The target is a heavy-metal-associated domain-containing protein from Bacteroidota. The site is a mostly loop-built surface, bordered by helices, where acidic and basic side chains lie close together. The binder is an antibody Fv. Every structure and every effect on binding here is a computational prediction, not a measurement.

Target sequence: MRSVKKSATMAIAIVTFLAFTAFTNYKTETVKIQTSAVCGSCESTLKTALSKVDGIKSVSLNVDNAVLTVKYDSKQADTDKIRKAISLAGYDADDVKADPTAYENLHSCCKKDAVH

Starting design: VH: QVQLTESGPGLVAPSQSLSITCTVSGFSLTSVDVHWVRQPPGKGLEWLVVIEFRGTPFYNSALKSRLSISKDNSKSQVFLKMNSLQTDDTAMYYCARGDALDYWGQGTTLTVSS VL: DIELTQSPATLSVTPGDSVSLSCRASQSIGIMLHWYQQKSHESPRLLIKYANKLESGIPSRFSGSGSGTDFTLSINSVETEDFGMYFCQQSYRYPSTFGGGTKLEIK

In silico complex, binder last:
């Protein structure tokens, strides 16, 4: 129960009202984003950049195909914020291109023309 | 020295398919994205498609059902295919490279006419 | 899709005049806006990349400014070889898009 006071905002609990799925307000979402990452050190850069975005739960890069898997709290973040953060770290993120200043500041092994 | 060169059929009948090839030199297709852009006679530039350095394509929203792009990195070639040609597909077709398109081919003219 | 609106459609000027060409994006594109010149029967030529960076080999009378949604290409003291079409292009998000162009012509 909930106290009556538990204002509407608070929906917890309850196995909450429960069951749902649709009750995804507290739900961790997962997105897979194609990036321009080319080497293993790119994961550390991307994790650092995404750690500054509220709501990010985990970040994992598959270096073989450059796909970044991000788990996040959908109340605090969304996929547009995530793609923008990847761009500002110097990497392409699906249809969003890397910020050019951030890209130029990447280590040479992390640039698109690097031998890997 | 960077160079891109388009080659295509020139004249095609309506409803047929276009296939054009961009042959590049002076850079590797594994490190630079390549785009296709067209220009109808007397008109502006229309972006068609990119193939990114890793092979991922993105298409013009209005044309995506008719376009496909692929490449052969070892042959330094990028291939554009467009299906169901109509007379308003008549244009100069260019390939160009990079994020800011710093090098362009000379273009190849496609005329779609019965 | 991100729309780019160029204005004016035509500029008629005398050599020696200084001019500004406008490109406006329908949403913020940061600095990911590039300017091209196209003369009759030629391929487009990159002039300015990333809003304000002059491409190698382009005369310094060309400059660019702006960010977000409003961008300007300036030509200080137009020369006779500058007449032709000018296009802006955004590379922030696919599909990439071009503006409709501005024709720079002799008065």
């Amino acid at each position: 129960m909930r106290s009556v006071k538990k204002s509407a905002t608070m929906a917890i609990a309850i196995v909450t009202f429960l069951a749902f799925t649709a009750f995804t307000n507290y739900k961790t979402e997962t997105v897979k984003i194609q990036t321009s990452a080319v080497c293993g050190s790119c994961e550390s850069t991307l994790k650092t950049a995404l750690s500054k975005v509220d709501g990010i739960k985990s970040v994992s890069l598959n270096v073989d195909n450059a796909v970044l898997t991000v788990k996040y709290d959908s109340k605090q973040a969304d996929t547009d914020k995530i793609r923008k953060a990847i761009s500002l770290a110097g990497y392409d993120a699906d249809d969003v291109k890397a910020d050019p200043t951030a890209y130029e500041n990447l280590h040479s092994c992390c640039k698109k023309d690097a031998v890997h | 020295q960077v160079q891109l060169t388009e080659s295509g059929p020139g004249l095609v009948a309506p409803s047929q398919s276009l296939s054009i090839t961009c042959t590049v030199s002076g850079f590797s297709l594994t490190s630079v994205d390549v785009h296709w852009v067209r220009q109808p006679p007397g008109k502006g530039l229309e972006w068609l498609v990119v193939i990114e350095f890793r092979g991922t394509p993105f298409y013009n929203s209005a044309l995506k059902s008719r376009l496909s792009i692929s490449k052969d990195n070892s042959k330094s070639q990028v291939f554009l295919k467009m299906n169901s040609l109509q007379t308003d597909d008549t244009a100069m077709y260019y390939c160009a490279r990079g994020d800011a398109l710093d090098y362009w081919g000379q273009g190849t003219t496609l005329t779609v006419s019965s | 899709d991100i729309e780019l609106t160029q204005s004016p459609a035509t500029l008629s000027v005398t050599p020696g005049d200084s001019v500004s060409l406008s490109c406006r994006a329908s949403q913020s594109i940061g600095i990911m806006l590039h300017w091209y010149q196209q003369k009759s029967h030629e391929s487009p030529r990159l002039l300015i990349k990333y809003a304000n960076k002059l491409e190698s080999g382009i005369p310094s009378r060309f400059s660019g400014s702006g960010s977000g949604t409003d961008f300007t290409l300036s030509i200080n003291s137009v020369e006779t070889e500058d007449f032709g079409m000018y296009f802006c292009q955004q590379s922030y998000r696919y599909p990439s898009t071009f503006g409709g162009g501005t024709k720079l012509e002799i008065k």

H: and L: mark the binder's heavy and light chains, and unprefixed residues are the target's. Numbering is sequential along each chain, not by an antibody scheme. The parent is the best design so far.

At the start, H:D33 and H:E52 form salt bridges with K97, and H:D33 also pairs with K112. CDR-L3 makes backbone hydrogen bonds with D95 and K97, while CDR-L1 and CDR-L2 rest against P100.

## Design 1

H:D99Y in CDR-H3 with L:Y92A in CDR-L3 is predicted to be deleterious. In the parent, H:D99 only grazes K97, while L:Y92 lies against V96 and hydrogen-bonds to the K97 backbone. The variant cannot be placed reliably, and neither edit can be singled out.

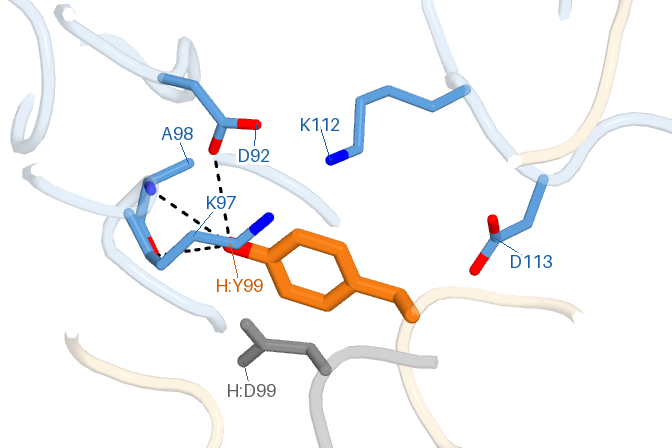
H:D99Y near K97, K112 and D113, with the old side chain gray, the new one orange and target residues blue. These views use one predicted model apiece and draw its polar contacts as dashes; the text counts only contacts that most of the models share.

## Design 2

H:E52Q in CDR-H2 is predicted to be strongly beneficial, and this design becomes the parent. The glutamate pairs with K97 but also sits close to the negative D92. Glutamine, similar in size but uncharged, only brushes D92, D94 and K97. Relief from repulsion probably outweighs the lost salt bridge.

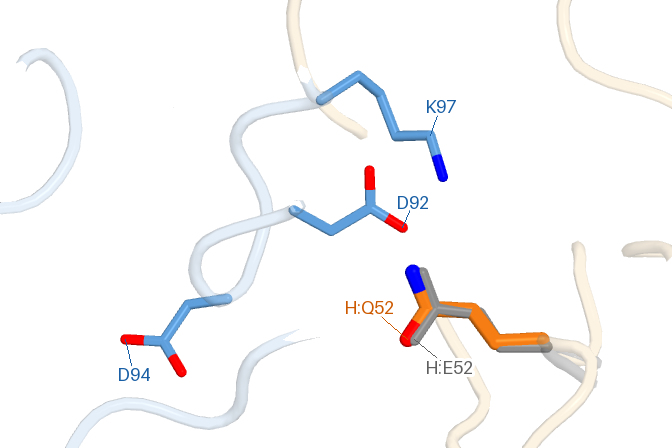
H:E52Q with D92, D94 and K97.

## Design 3

L:M32E in CDR-L1 is predicted to be strongly deleterious. Methionine lies against K97 and P100, and the variant has no dependable pose. Despite the nearby lysine, this spot seems to suit a nonpolar side chain better than a carboxylate, which is costly to strip of water.

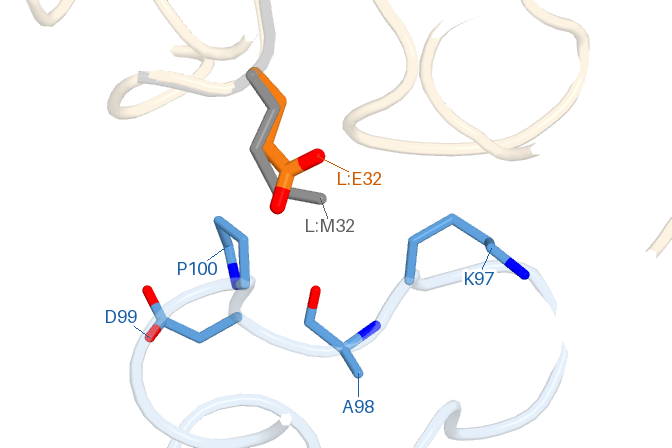
L:M32E laid onto the parent's pose, near K97 and P100.

## Design 4

Together, L:S91D and L:Y92Q in CDR-L3 are predicted to be neutral, so the parent stays. L:D91 only grazes K97, as serine does. L:Q92 gives up V96 but keeps the backbone bond to K97, which needs no ring. Elsewhere, H:D99 gains a salt bridge to K112, L:M32 leaves K97, and L:R93 loses both its bridge to D80 and its closeness to the like-charged R83. These changes may cancel.

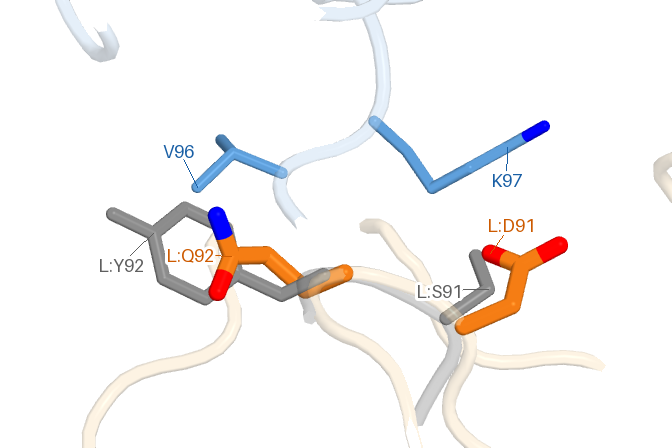
L:Y92Q and L:S91D beside V96 and K97.

## Design 5

The combination of H:F58N (CDR-H2), L:Y50M (CDR-L2) and L:Y94E (CDR-L3) is predicted to be strongly deleterious. The packing of H:F58 against D94 and D95 dwindles to a light touch on D95. L:M50 still meets P100, and L:E94 keeps its backbone bond to D95 while pairing with K97. The pose shifts, however, and L:R93 leaves V96. The new salt bridge apparently cannot offset the lost packing.

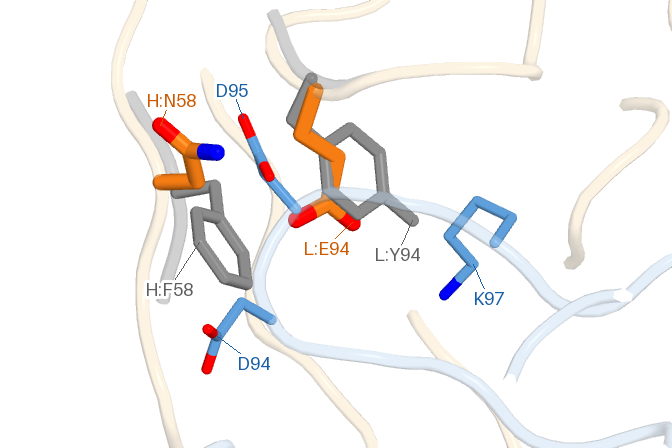
L:Y94E and H:F58N with D94, D95 and K97.

## Design 6

Pairing L:G30D in CDR-L1 with L:Y92Q is predicted to be strongly deleterious. In the parent, L:G30 has no lasting target contact, and L:Y92 meets V96 and the K97 backbone. No reliable pose emerges, and the contacts do not explain so large a loss.

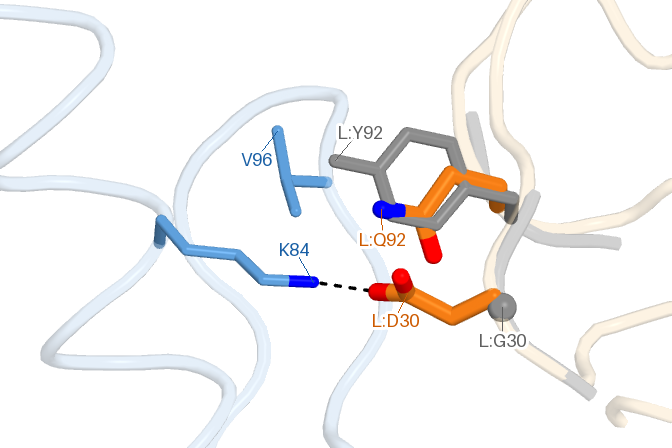
L:Y92Q and L:G30D with K84 and V96.

## Design 7

L:R93G in CDR-L3 is predicted to be strongly deleterious. Arginine bridges to D80 and D95 and lies along D95 and V96, although R83 is close. Glycine offers neither charge nor side-chain packing, which may be why the complex cannot be modelled with confidence.

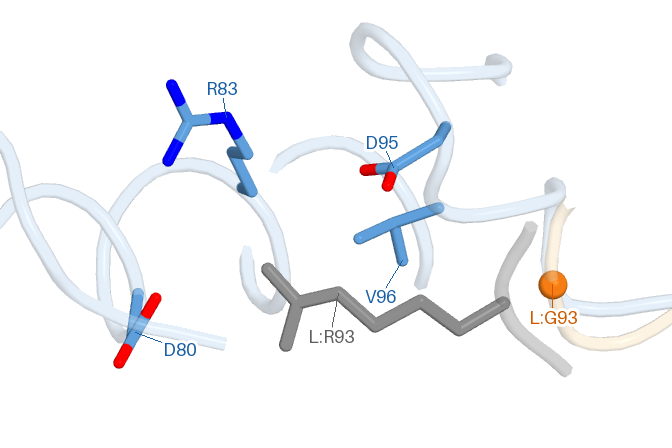
L:R93G among D80, R83, D95 and V96.

## Design 8

H:R54Y in CDR-H2 plus L:S91N is predicted to be strongly deleterious. H:R54 hydrogen-bonds to the A37 backbone and touches A66, whereas tyrosine lies against Q34, T35 and S36. L:N91 remains marginal to K97, and H:D99 gains a bridge to K112. Losing the arginine's hydrogen bond is a plausible cause, though the edits are not separated.

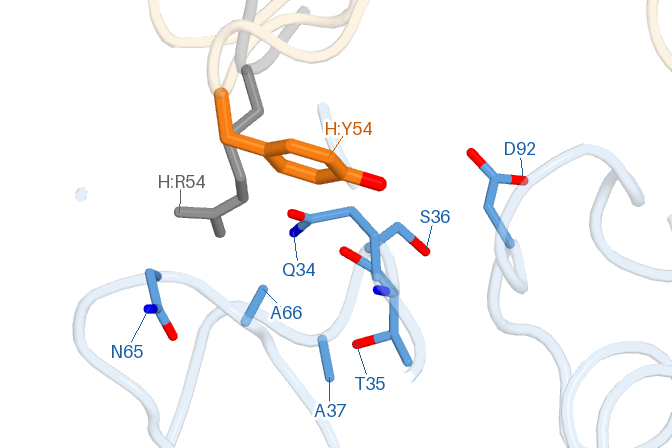
H:R54Y with Q34, T35, S36, A37 and A66.

## Design 9

Made together, L:M32W, L:Y50Q and L:R93F are predicted to be strongly deleterious. They replace side chains resting on P100 and remove the charge that pairs with D80 and D95, leaving the pose uncertain. Given design 7, losing the arginine may be enough.

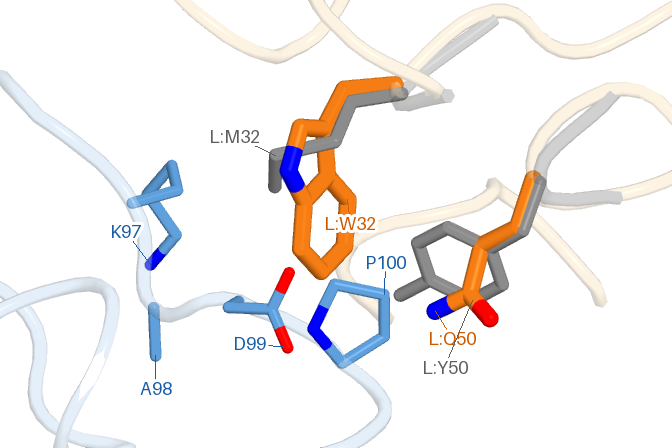
L:M32W and L:Y50Q laid onto the parent's pose, near K97 and P100.

## Design 10

L:R93S is predicted to be strongly deleterious, again without a trustworthy pose. Serine is polar but too short and uncharged to replace the bridges to D80 and D95. This suggests that design 7 reflects the missing arginine more than glycine's flexibility.

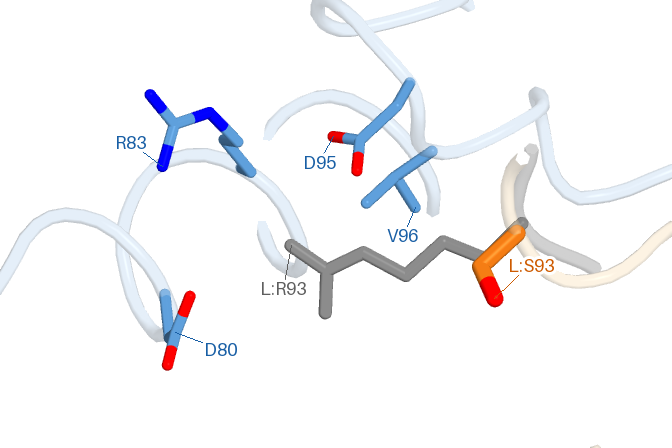
L:R93S laid onto the parent's pose, near D80 and D95.

## Design 11

Combining H:R54Y with L:R93Y is predicted to be strongly deleterious. The parent's arginines engage the A37 backbone and the acids D80 and D95, respectively. The tyrosines cannot be placed with confidence, but aromatic bulk appears to be no substitute.

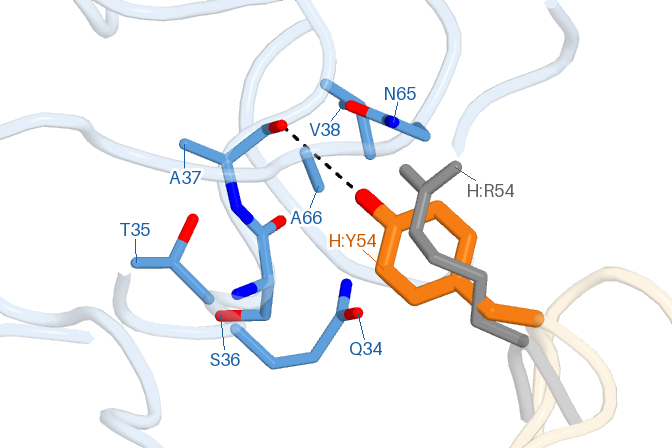
H:R54Y near S36, A37, V38 and A66.

## Design 12

H:D33G in CDR-H1 is predicted to be strongly deleterious, and no settled pose results. Like H:E52, this aspartate lies near D92, but it pairs with both K97 and K112. Here the attraction probably outweighs the repulsion.

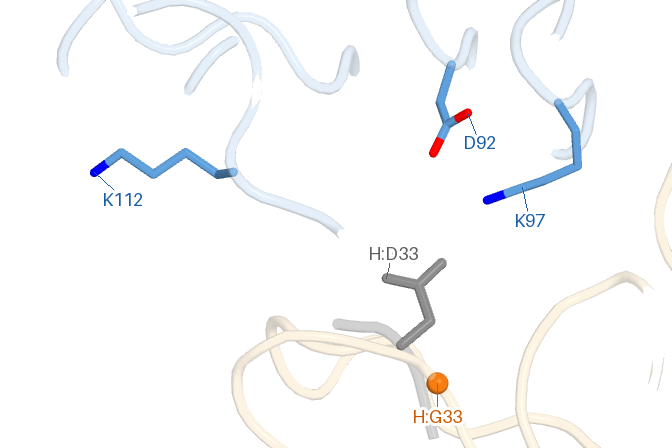
H:D33G with D92, K97 and K112.

## Design 13

The set H:D33L, H:D99S and L:S91D is predicted to be strongly deleterious. H:L33 loses the bridges to K97 and K112, H:S99 trades a salt bridge to K97 for a hydrogen bond, and L:R93 leaves V96. L:D91 now pairs with K97, but apparently cannot replace the heavy-chain acids.

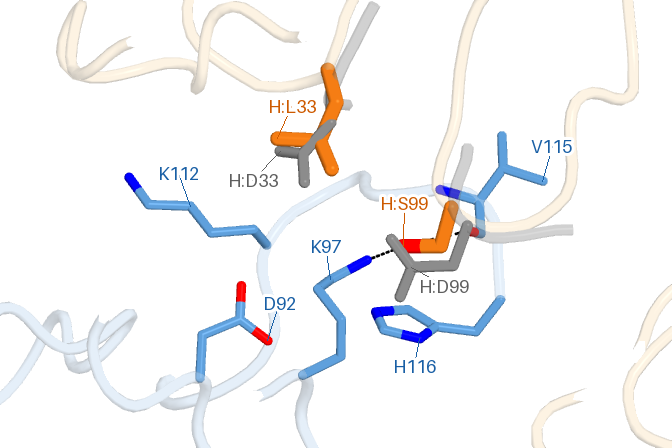
H:D99S and H:D33L near D92, K97 and K112.

## Design 14

H:T30S in CDR-H1 is predicted to be neutral and is not kept. Both side chains only skim target V115 and H116, with serine also brushing K112, so threonine's methyl seems to matter little. H:F53 gains contact with V115 without evident benefit.

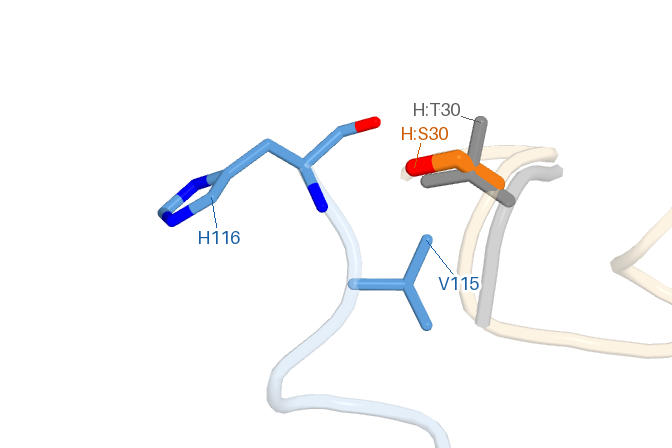
H:T30S beside target V115 and H116.

## Design 15

L:Y50L is predicted to be neutral, leaving the parent unchanged. Leucine rests on P100 as tyrosine does, and H:F53 again reaches V115. In this parent, an aliphatic side chain seems adequate against the proline.

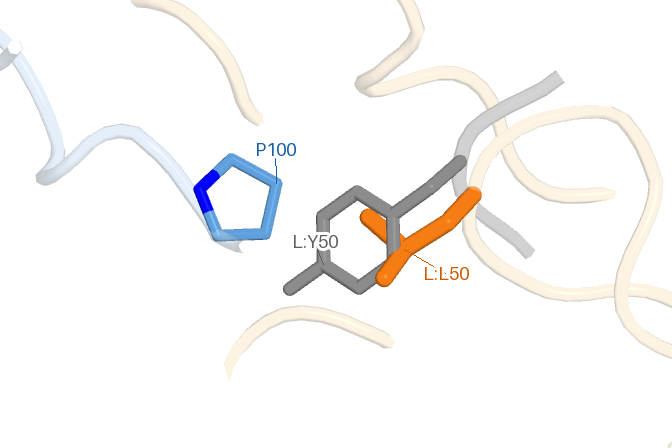
L:Y50L beside P100.

## Design 16

H:D102N (CDR-H3), L:G30D and L:S91D are jointly predicted to be beneficial, and all are carried forward. L:D30 forms a salt bridge with K84, which glycine cannot. L:D91 still only grazes K97, and neither H:D102 nor H:N102 has a lasting target contact. H:F53 gains V115 and H:D99 pairs with K112, while L:M32 leaves K97. The K84 bridge may help, but no edit is isolated, and L:G30D is also part of the deleterious design 6.

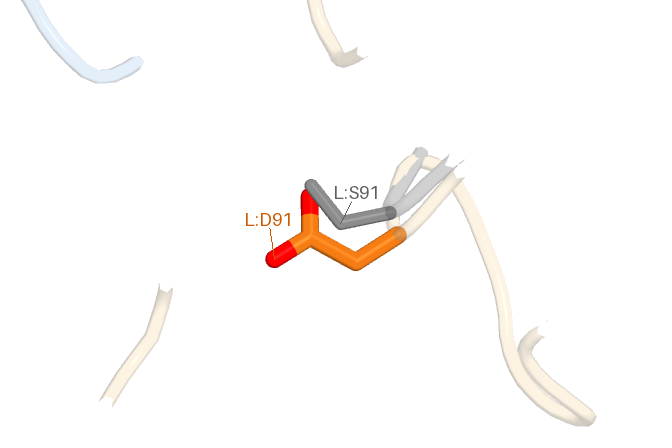
L:S91D, with no target residue close enough to be drawn.

## Design 17

H:T30F with L:Y92Q is predicted to be beneficial, and both are kept. Phenylalanine packs against target H116, where threonine only skims K112 and V115. L:Q92 keeps the backbone bond to K97, while L:R93 leaves V96 and L:Y94 loses a hydrogen bond to K97. The new ring contact plausibly contributes, but the gain belongs to the pair.

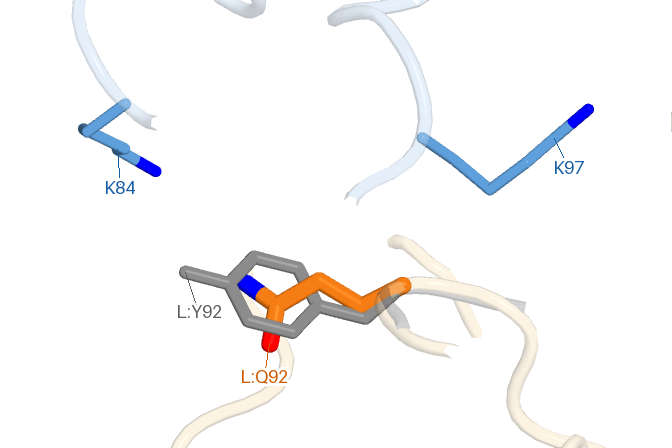
L:Y92Q with K84 and K97.

## Design 18

On this parent, L:Y50L is predicted to be deleterious. Leucine still meets P100, but L:R93 loses its bridge to D80. That indirect change may explain the difference from design 15, although design 4 tolerates the same loss.

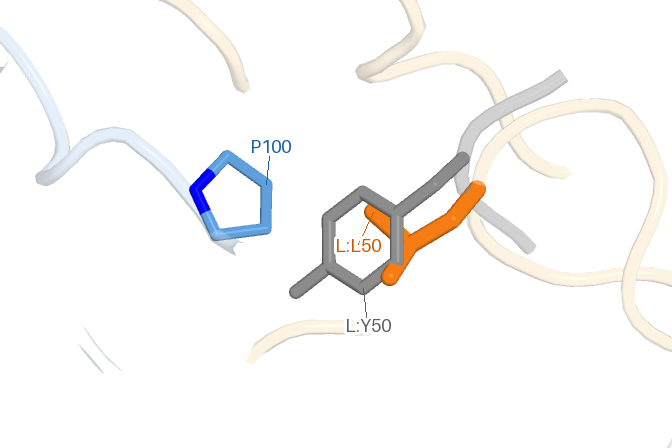
L:Y50L next to P100.

## The final design

Design 17 is the best overall and is predicted to be far better than the start. It carries H:T30F, H:E52Q, H:D102N, L:G30D, L:S91D and L:Y92Q.

Final sequence: VH: QVQLTESGPGLVAPSQSLSITCTVSGFSLFSVDVHWVRQPPGKGLEWLVVIQFRGTPFYNSALKSRLSISKDNSKSQVFLKMNSLQTDDTAMYYCARGDALNYWGQGTTLTVSS VL: DIELTQSPATLSVTPGDSVSLSCRASQSIDIMLHWYQQKSHESPRLLIKYANKLESGIPSRFSGSGSGTDFTLSINSVETEDFGMYFCQQDQRYPSTFGGGTKLEIK

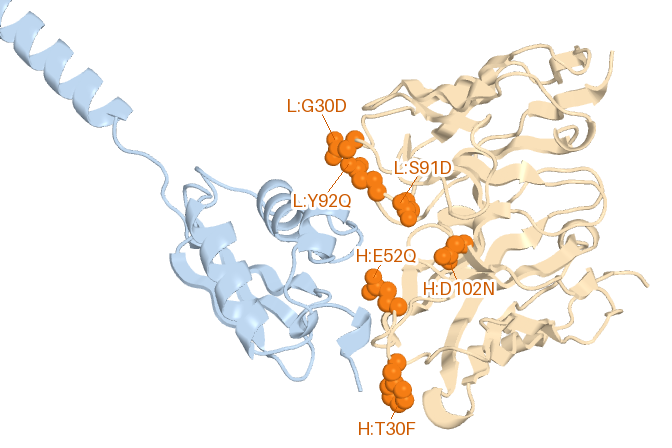
The whole final complex, with the target pale blue, the binder pale orange and side chains that differ from the start as orange spheres.

## What the target wants

The predictions favor precisely placed charge: an aspartate at H:33 for K97 and K112, an arginine at L:93 for D80 and D95, and an uncharged glutamine at H:52 beside D92. Backbone hydrogen bonds from L:92 and L:94 align CDR-L3 with K97 and D95.

Around this core, the favored design has aromatic packing from H:F53, H:F58 and L:Y94, with L:I31, L:M32 and L:Y50 against P100. Arginine at H:54 for the A37 backbone, aspartate at L:30 for K84 and a ring at H:30 for target H116 also look useful, though only combined edits support them.

The predictions argue against removing H:D33 or L:R93, placing glutamate at H:52 or L:32 merely because K97 is near, or trading aromatic packing for another salt bridge. They also caution against assuming that an edit transfers between parents: L:G30D and L:Y92Q are strongly deleterious as a pair in design 6, yet both belong to the most favored design.